The starting design is an antibody Fv modeled against a rhodanese-like domain-containing protein from Gammaproteobacteria.

Starting design: VH: EVQLVESGGGLVQPGGSLRLSCAASGFTVSEYYMSWVRQAPGKGLEWVASIKLKYGDIDYADSVKGRFTISADTSKNTAYLQMNSLRAEDTAVYYCARYHLKLTGLELWGQGTLVTVSS VL: DIQMTQSPSSLSASVGDRVTITCRASQDVKIVLAWYQQKPGKAPKLLIYSYRNLQSGVPSRFSGSGSGTDFTLTISSLQPEDFATYYCQQAFSDSWTFGQGTKVEIK

Target: MSKYVFYIILEKLNIRFKQSMIKKLLFFVLCAMATTACAEQTSPQKTSVQTVQANEQGIWIDVRTADEYNNGHLPQAVNITHTQIAEQISQIAPDKNQAIHLYCQSGRRAEIARNVLLEMRYDNVTNHGGYADVLKNQAK

In silico complex, binder last:
């Protein structure tokens, strides 16, 4: 279930990254199956470990508008606005213990989203503040 | 002691301009959403504008967009509301307030400054 | 904009009465609903945040309840210092709105 939902989210993310990014990703996967599949980060052992670590490291959600997201965002983050997160979160994180990482422009919308998710009994939600601060922390 | 003190209100003619100041003490203004809320005589509260200076995050009510500018000066620990093209309906007591992120509400208020727009 | 409609616009009550004020949002504001108390000539004071949580220093006779679009402020036993005007406010959207206010007067 989590892999299927995660795959649907990745397709939506690829559409928002432009069609050229989708074509590059699909082409790269084909090349990885023929030439570099085991070198790309998809070795059977690392893929299994990365899947577990990704679930334990959690899901990143950018709660800004689509326009803000399209102007720059964390590569791993999906875009769900704080006004839509209550209706859409179960598609991404059906397990209410899933670690969820939120950010927005300045922390306000992300704190609203966090409180909404806490009211829905999600128990592992972190507000990371603004996009600029999150970028700075990830570049380290 | 944590407080907000508004100043700069007064009598101004329609079409005129006025700048309000909100001096903060006991906290750093750039780290918070600072807001202006107004109340016309005998009327309810109306949100006007908010700023979080650290991120350049600014929002305006539709009734004041294009006429009012919210800003803040970290060196003076003061928020400002520049009001241009003033109209009679802008007559109000203007409150400065601090938005608390965790409370999702305006938890600290000044005592307000009166702006009267009249010929 | 999300319109906030309070009911009633005013009420008269006696000390000790249970008072209920309602606030309706034109759109779902989830839990992001605050209540403020304002006395004449004074700044508003935050009473309730996130629709049901009491701000520090607010007496326990105040309570908030509701969901999404319909919210209620209750004063379980009205005291002399509770005669004031009460406002609800949403901060869910980027454009914040207040209800028109409810004046609670001594009977």
């Amino acid at each position: 279930m989590s892999k299927y939902v995660f795959y649907i989210i990745l397709e939506k993310l690829n559409i928002r990254f432009k069609q050229s990014m989708i074509k590059k990703l699909l082409f790269f996967v084909l090349c990885a199956m023929a030439t570099t599949a085991c070198a790309e980060q998809t070795s059977p052992q690392k893929t299994s470990v990365q899947t577990v670590q990704a679930n334990e490291q959690g899901i990143w959600i950018d709660v800004r508008t689509a326009d803000e997201y399209n102007n720059g965002h964390l590569p791993q983050a999906v875009n769900i606005t704080h006004t839509q997160i209550a209706e859409q979160i179960s598609q991404i994180a059906p397990d209410k213990n899933q670690a969820i990482h939120l950010y927005c422009q300045s922390g306000r919308r992300a704190e609203i989203a966090r409180n909404v998710l806490l009211e829905m009994r999600y128990d592992n939600v972190t507000n990371h503040g603004g996009y600029a601060d999150v970028l700075k922390n990830q570049a380290k | 002691e944590v407080q907000l003190v508004e100043s700069g209100g007064g009598l101004v003619q329609p079409g005129g301009s006025l700048r309000l100041s909100c001096a903060a003490s006991g906290f750093t203004v750039s780290e918070y959403y600072m807001s202006w809320v107004r109340q016309a005589p005998g009327k309810g509260l109306e949100w006007v504008a908010s700023i979080k200076l650290k991120y350049g995050d600014i929002d305006y009510a539709d009734s004041v967009k294009g006429r009012f500018t919210i800003s803040a000066d970290t060196s003076k620990n003061t928020a400002y509301l520049q009001m241009n093209s003033l109209r009679a309906e802008d007559t109000a007591v203007y409150y400065c307030a601090r938005y608390h992120l965790k409370l999702t509400g305006l938890e600290l208020w000044g005592q307000g400054t009166l702006v009267t727009v009249s010929s | 904009d999300i319109q906030m409609t309070q009911s009633p616009s005013s009420l008269s009550a006696s000390v000790g009465d249970r008072v209920t004020i309602t606030c309706r949002a034109s759109q779902d504001v989830k839990i992001v609903l605050a209540w403020y108390q304002q006395k004449p000539g004074k700044a508003p004071k935050l009473l309730i945040y996130s629709y049901r949580n009491l701000q520090s220093g607010v007496p326990s006779r105040f309570s908030g309840s509701g969901s999404g679009t319909d919210f209620t402020l209750t004063i379980s036993s009205l005291q002399p210092e509770d005669f004031a005007t009460y406002y609800c406010q949403q901060a869910f959207s980027d454009s914040w709105t207040f209800g028109q206010g409810t004046k609670v007067e001594i009977k």

Binder residues carry H: for the heavy chain or L: for the light chain, while target residues have no prefix. Numbering runs sequentially along each chain.

The heavy chain sits against the target loop around S106 and the helix that follows, with binder residues from both chains surrounding R108. The light chain covers that helix from I112 to E119 and reaches across to H82, T83 and E87. All structures and binding effects here are computed estimates, and none has been tested experimentally.

## Mutant 1: CDR-H1 and CDR-H3

What happens when H:Y33L/K102Y is made in the starting design?

The mutant ranks worse. H:Y33 hydrogen-bonds to S106 and lies against R108, whereas leucine only grazes R108. H:Y102 still touches E111 but gives up the lysine's salt bridge, although it also removes a positive charge near R114. Either lost polar contact could be responsible.

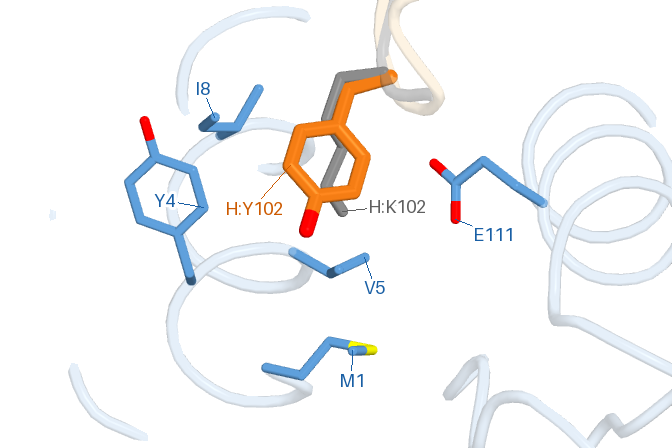
H:K102Y near M1, Y4, V5, I8 and E111, with the old binder laid onto the new pose, the old side chain gray, the new one orange and target residues blue. Each close-up shows one of several predicted models, with close polar atoms joined by dashes; the discussion ignores those that don't recur across predictions.

## Mutant 2: CDR-H2

How does the charge reversal H:D57R fare?

Its predicted effect is strongly negative. The aspartate rests on S106 and hydrogen-bonds to it, but with arginine no reliable pose emerges. A long, positive side chain probably suits a site close to R108 and R109 poorly.

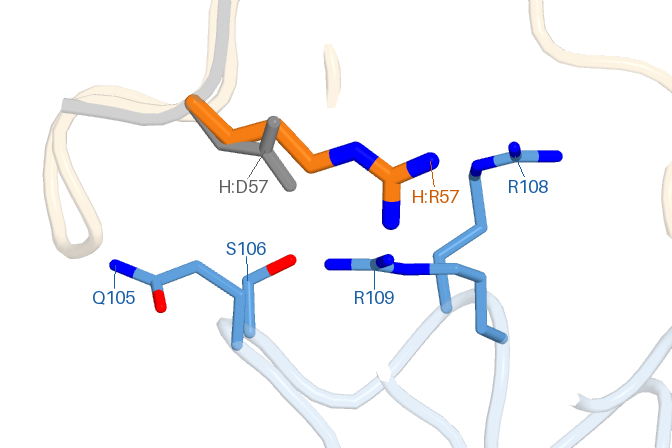
H:D57R overlaid on the earlier pose, near Q105, S106, R108 and R109.

## Mutant 3: CDR-H1

What does H:Y33I do on its own?

It ranks far worse, and the model cannot place the binder with confidence. Isoleucine has neither the hydroxyl that reaches S106 nor the flat ring that lies against R108. Together with the earlier leucine mutant, this suggests that hydrophobic bulk cannot stand in for tyrosine.

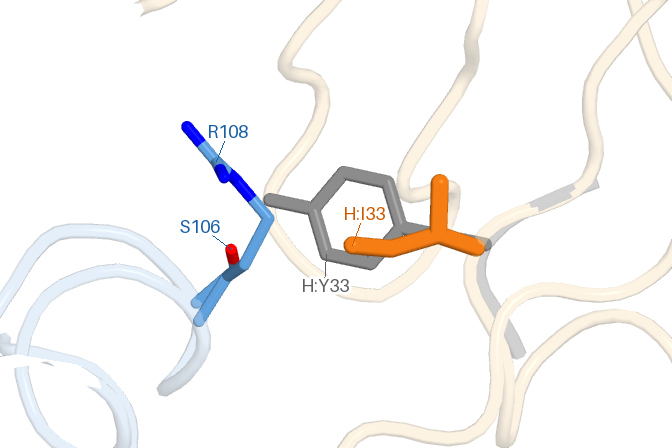
H:Y33I overlaid on the earlier pose, near S106 and R108.

## Mutant 4: CDR-L3

What comes of enlarging a small side chain with L:A91L?

The predicted effect is positive, and this mutant becomes the current lead. Both residues hydrogen-bond to R108 through their backbone, so the target contacts do not explain the gain. Leucine might support the loop from within the antibody.

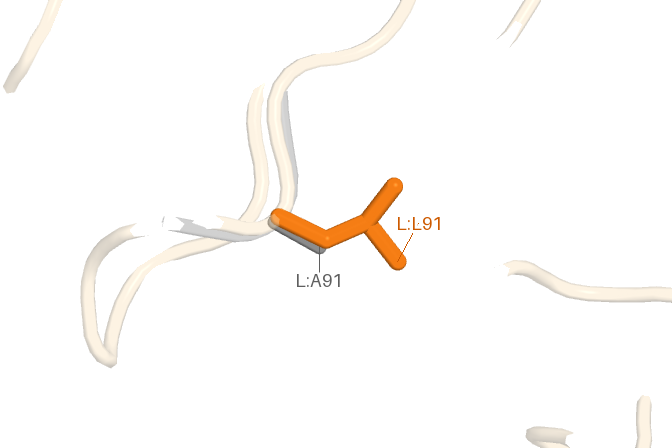
L:A91L, with the old binder laid onto the new pose and no target residue close enough to draw.

## Mutant 5: CDR-L3

How does the current lead respond to L:F92N?

It ranks far worse. The backbone hydrogen bond to H82 survives, but the ring's packing against H82, T83 and I112 disappears. The pose shifts, with L:K30 leaving V116 for T83. A small polar amide apparently cannot fill the space that phenylalanine occupies.

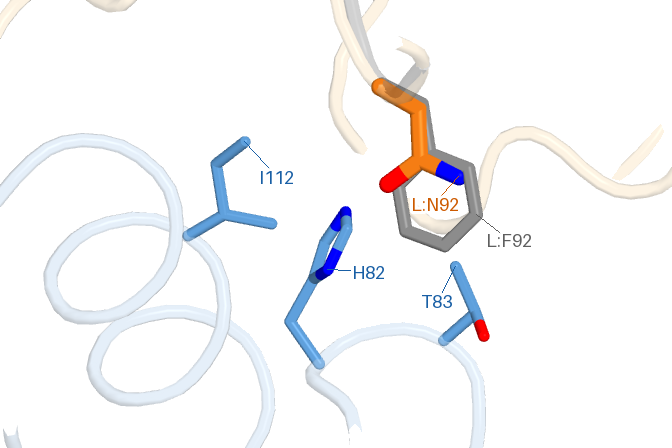
L:F92N near H82, T83 and I112, with the old binder laid onto the new pose.

## Mutant 6: CDR-H3

Where does H:T104L rank?

It ranks better and is carried forward alongside L:A91L. Threonine only brushes I112 and N115, while leucine settles against both and against E111, although L:I31 loses touch with N115. The longer nonpolar side chain probably helps by covering more of the helix surface.

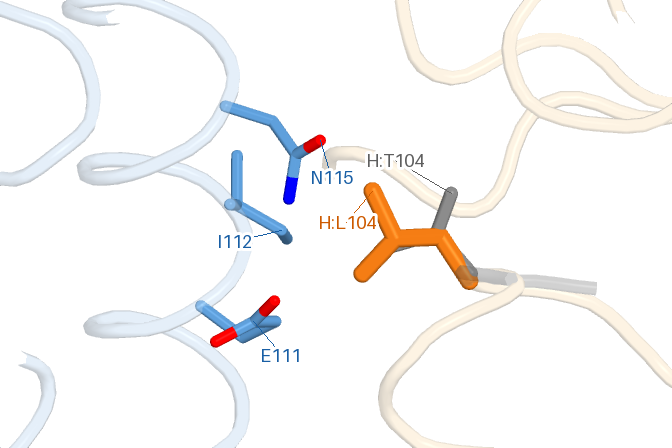
H:T104L beside E111, I112 and N115.

## Mutant 7: CDR-H3

What follows from H:L104Q at the same position?

The predicted effect is negative, so leucine stays. Glutamine keeps contact with I112 and hydrogen-bonds to N115, but loses leucine's packing on E111 and N115. An exposed hydrogen bond competes with water, and here it seems to be worth less than nonpolar coverage.

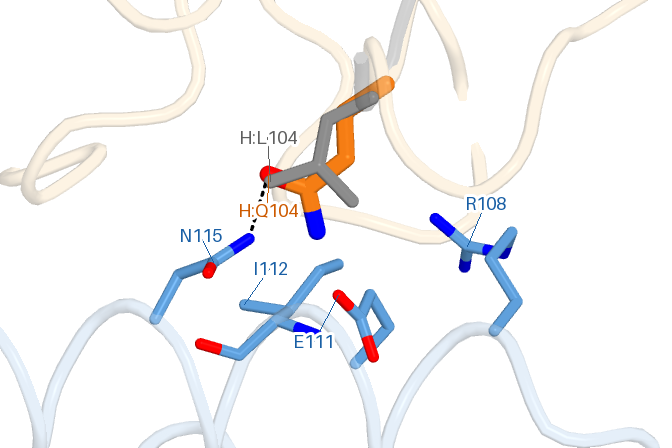
H:L104Q beside R108, E111, I112 and N115.

## Mutant 8: CDR-L3

How does a larger ring, L:F92W, compare with the current lead?

This mutant ranks worse. Tryptophan keeps the backbone bond to H82 and the packing on H82, T83 and I112, while nearby L:S93 loses its backbone bond to R108. The extra bulk may disturb the loop. Considering asparagine as well, phenylalanine looks the closest fit for this site.

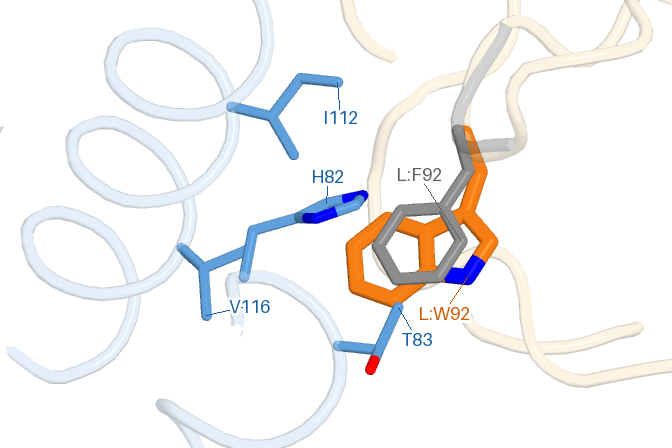
L:F92W beside H82, T83, I112 and V116.

## Mutant 9: CDR-H3

What is the effect of H:L101Y?

It is predicted to be negative. Tyrosine lies against E111 just as leucine does, but H:L104 loses contact with E111 and I112, and the L:S93 bond to R108 goes too. The ring may be too bulky to leave its neighbors in place.

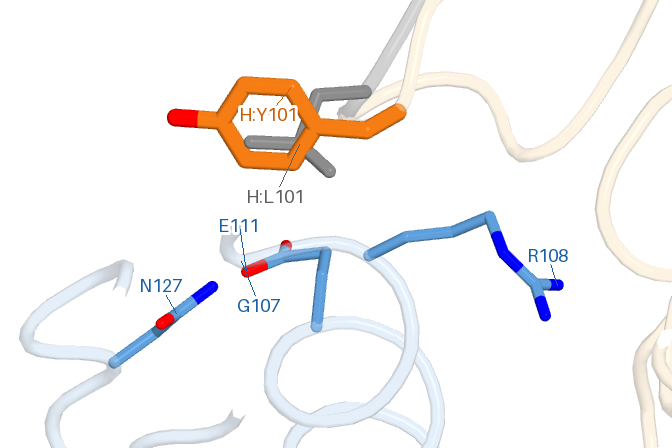
H:L101Y near G107, R108, E111 and N127.

## Mutant 10: CDR-L1

How much does the isomer swap L:I31L matter?

The mutant ranks far worse. Both side chains touch E119, and the losses appear elsewhere, between H:Y33 and S106 and between L:S93 and R108. The local contacts do not account for so large a drop, though isoleucine's branch next to the backbone may help shape the loop.

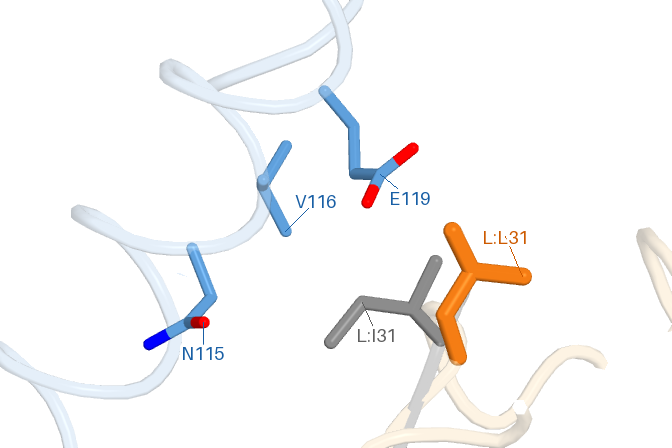
L:I31L near N115, V116 and E119.

## Mutant 11: CDR-H2

What happens with H:D57H?

Histidine ranks worse than aspartate. In the current lead, H:D57 rests against Q105 and hydrogen-bonds to S106, whereas histidine makes only glancing contact with S106 and R109. Like the arginine result, this points to a preference for a short, acidic hydrogen-bond acceptor.

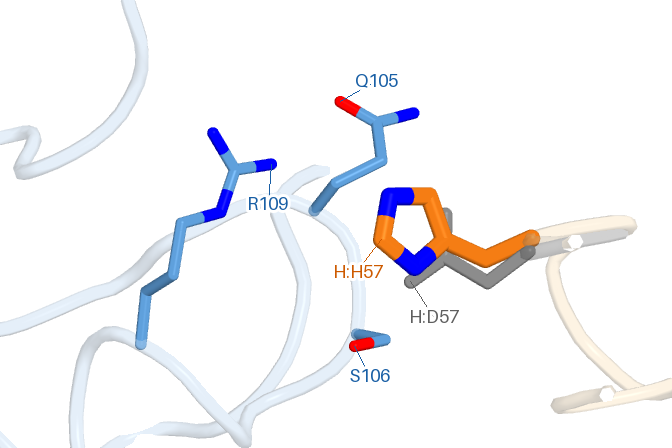
H:D57H near Q105, S106 and R109.

## Mutant 12: CDR-H2 and CDR-H3

How does the double mutation H:Y55G/Y99V fare?

The predicted effect is strongly negative. H:Y55 covers Q105, S106 and D133 and hydrogen-bonds to D133, while glycine offers only a backbone bond to Q105. H:Y99 lies against R108, but valine finds no lasting contact. Losing both rings probably leaves gaps, though the cost cannot be divided between them.

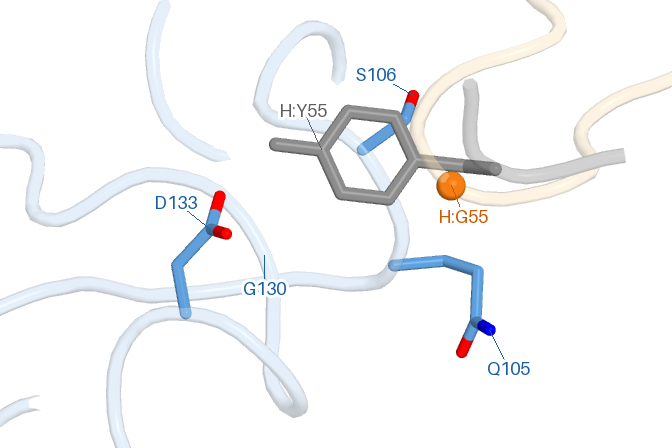
H:Y55G near Q105, S106, G130 and D133.

## Mutant 13: CDR-H3

Where does H:L101I leave the design?

It ranks worse than the current lead. Isoleucine touches E111 as leucine does, and no other contact changes to explain the result. Its different branching may be a poorer fit for the loop.

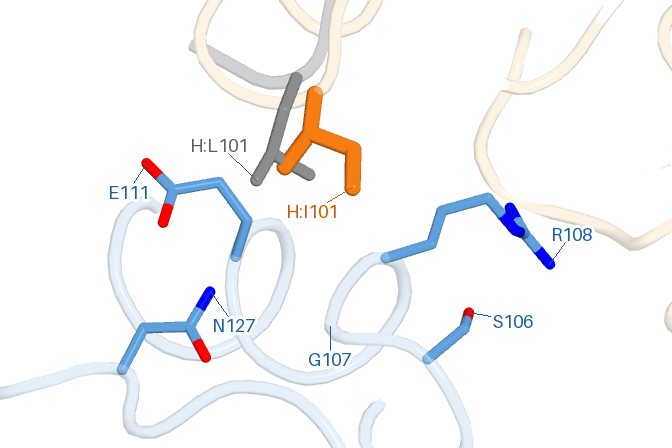
H:L101I near S106, G107, R108, E111 and N127.

## Mutant 14: CDR-H2 and CDR-H3

What results from combining H:L53H/L101Q?

The predicted effect is positive, and both mutations enter the current lead. Neither residue at H:53 makes steady contact with the target. H:Q101 keeps leucine's contact with E111, adds packing on R108 and hydrogen-bonds to the backbone of G107 and R108.

Elsewhere, H:D57 gains a salt bridge to R108 and H:G56 a backbone bond to Q105, while H:Y33 lets go of S106 and H:K102 loses its bridge to E111. A slender, flexible amide may reach backbone groups that leucine, isoleucine and tyrosine do not engage, but neither mutation is tested alone, so the credit belongs to the pair.

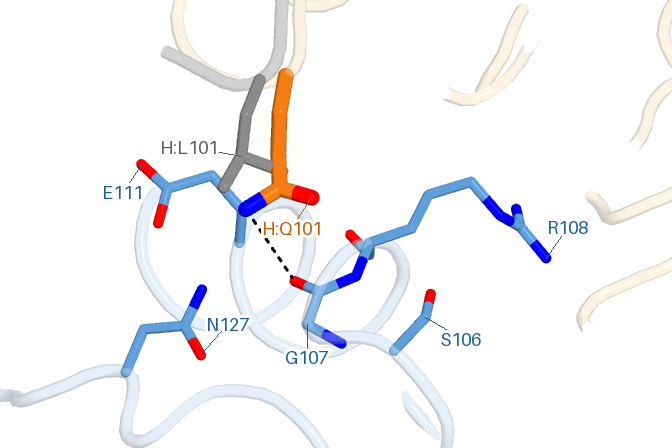
H:L101Q near S106, G107, R108, E111 and N127.

## Mutant 15: CDR-H1 and CDR-L1

What does pairing H:Y33A/L:I31R do?

The mutant ranks far worse and yields no dependable pose. Alanine removes the ring lying against R108, and arginine replaces the isoleucine touching E119. Arginine could in principle pair with that glutamate, but nothing here shows it doing so. Both positions have already proved sensitive, so either mutation could be responsible.

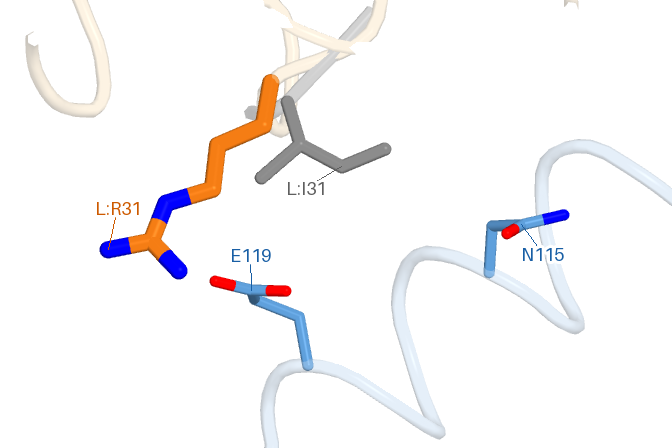
L:I31R overlaid on the earlier pose, near N115 and E119.

## Mutant 16: CDR-L1 and CDR-L3

How does the current lead respond to L:K30D/F92N?

The predicted effect is strongly negative, with the binder's position left uncertain. L:K30 lies across A86 and V116 and forms a salt bridge with E87, which aspartate would be expected to repel. However, L:F92N removes the ring against T83 and I112 and is already very costly alone, so the charge reversal's share is unknown.

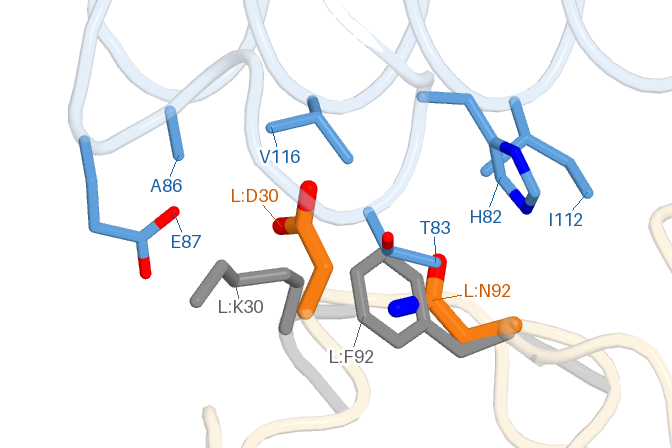
L:K30D/F92N overlaid on the earlier pose, near H82, T83, A86, E87, I112 and V116.

## Mutant 17: CDR-H2

What comes of H:Y55L?

It ranks far worse. Leucine keeps contact with S106 but loses tyrosine's packing and hydrogen bonds with Q105 and D133. The H:G56 bond to Q105, the H:D57 bridge to R108 and the H:Q101 bond to G107 also disappear. In keeping with the glycine double mutant, the ring and its hydroxyl appear to anchor this edge of the interface.

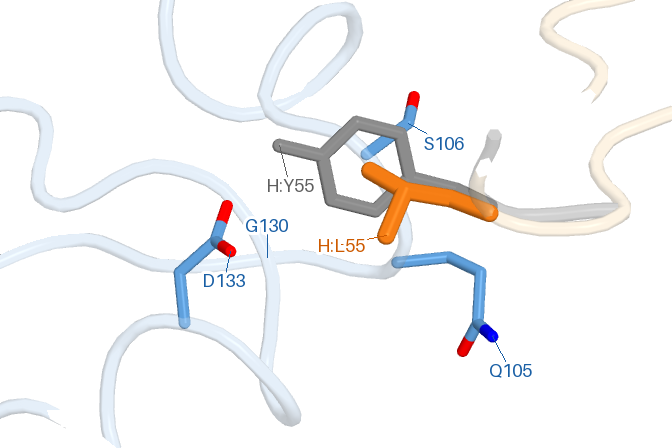
H:Y55L near Q105, S106, G130 and D133.

## What the target favors

The best design overall is mutant 14, which carries H:L53H/T104L/L101Q and L:A91L. It ranks far better than the start, and its interface is predicted with confidence.

Final design: VH: EVQLVESGGGLVQPGGSLRLSCAASGFTVSEYYMSWVRQAPGKGLEWVASIKHKYGDIDYADSVKGRFTISADTSKNTAYLQMNSLRAEDTAVYYCARYHQKLLGLELWGQGTLVTVSS VL: DIQMTQSPSSLSASVGDRVTITCRASQDVKIVLAWYQQKPGKAPKLLIYSYRNLQSGVPSRFSGSGSGTDFTLTISSLQPEDFATYYCQQLFSDSWTFGQGTKVEIK

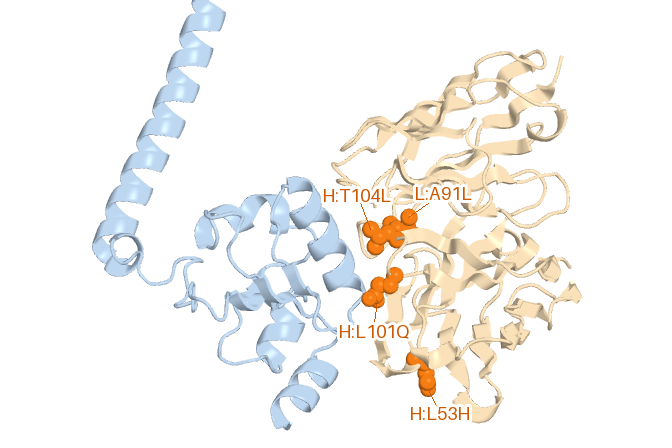
The final complex, with the target pale blue, the binder pale orange and side chains that differ from the start as orange spheres.

The predictions favor surrounding R108 with aromatic and acidic side chains: H:Y33 and H:Y99 lie against it, while H:D57, H:D59 and L:D94 form salt bridges. The adjoining loop favors tyrosine at H:55, spanning Q105, S106 and D133. Glutamine at H:101 reaches the backbone of G107 and R108, though its benefit is seen only together with H:L53H.

Around I112, the models prefer nonpolar side chains of the right size, with leucine at H:104 and phenylalanine at L:92. Leucine at L:91 also helps, for no evident interface reason. Isoleucine is favored at L:31 beside E119, which also pairs with L:Y51 and L:R52, while L:K30 complements E87.

The predictions argue against replacing the tyrosines at H:33 and H:55 with aliphatic residues, putting arginine or histidine at H:57, making H:104 polar, or moving L:92 to asparagine or tryptophan. Even swaps between leucine and isoleucine deserve caution, since they rank worse at both L:31 and H:101.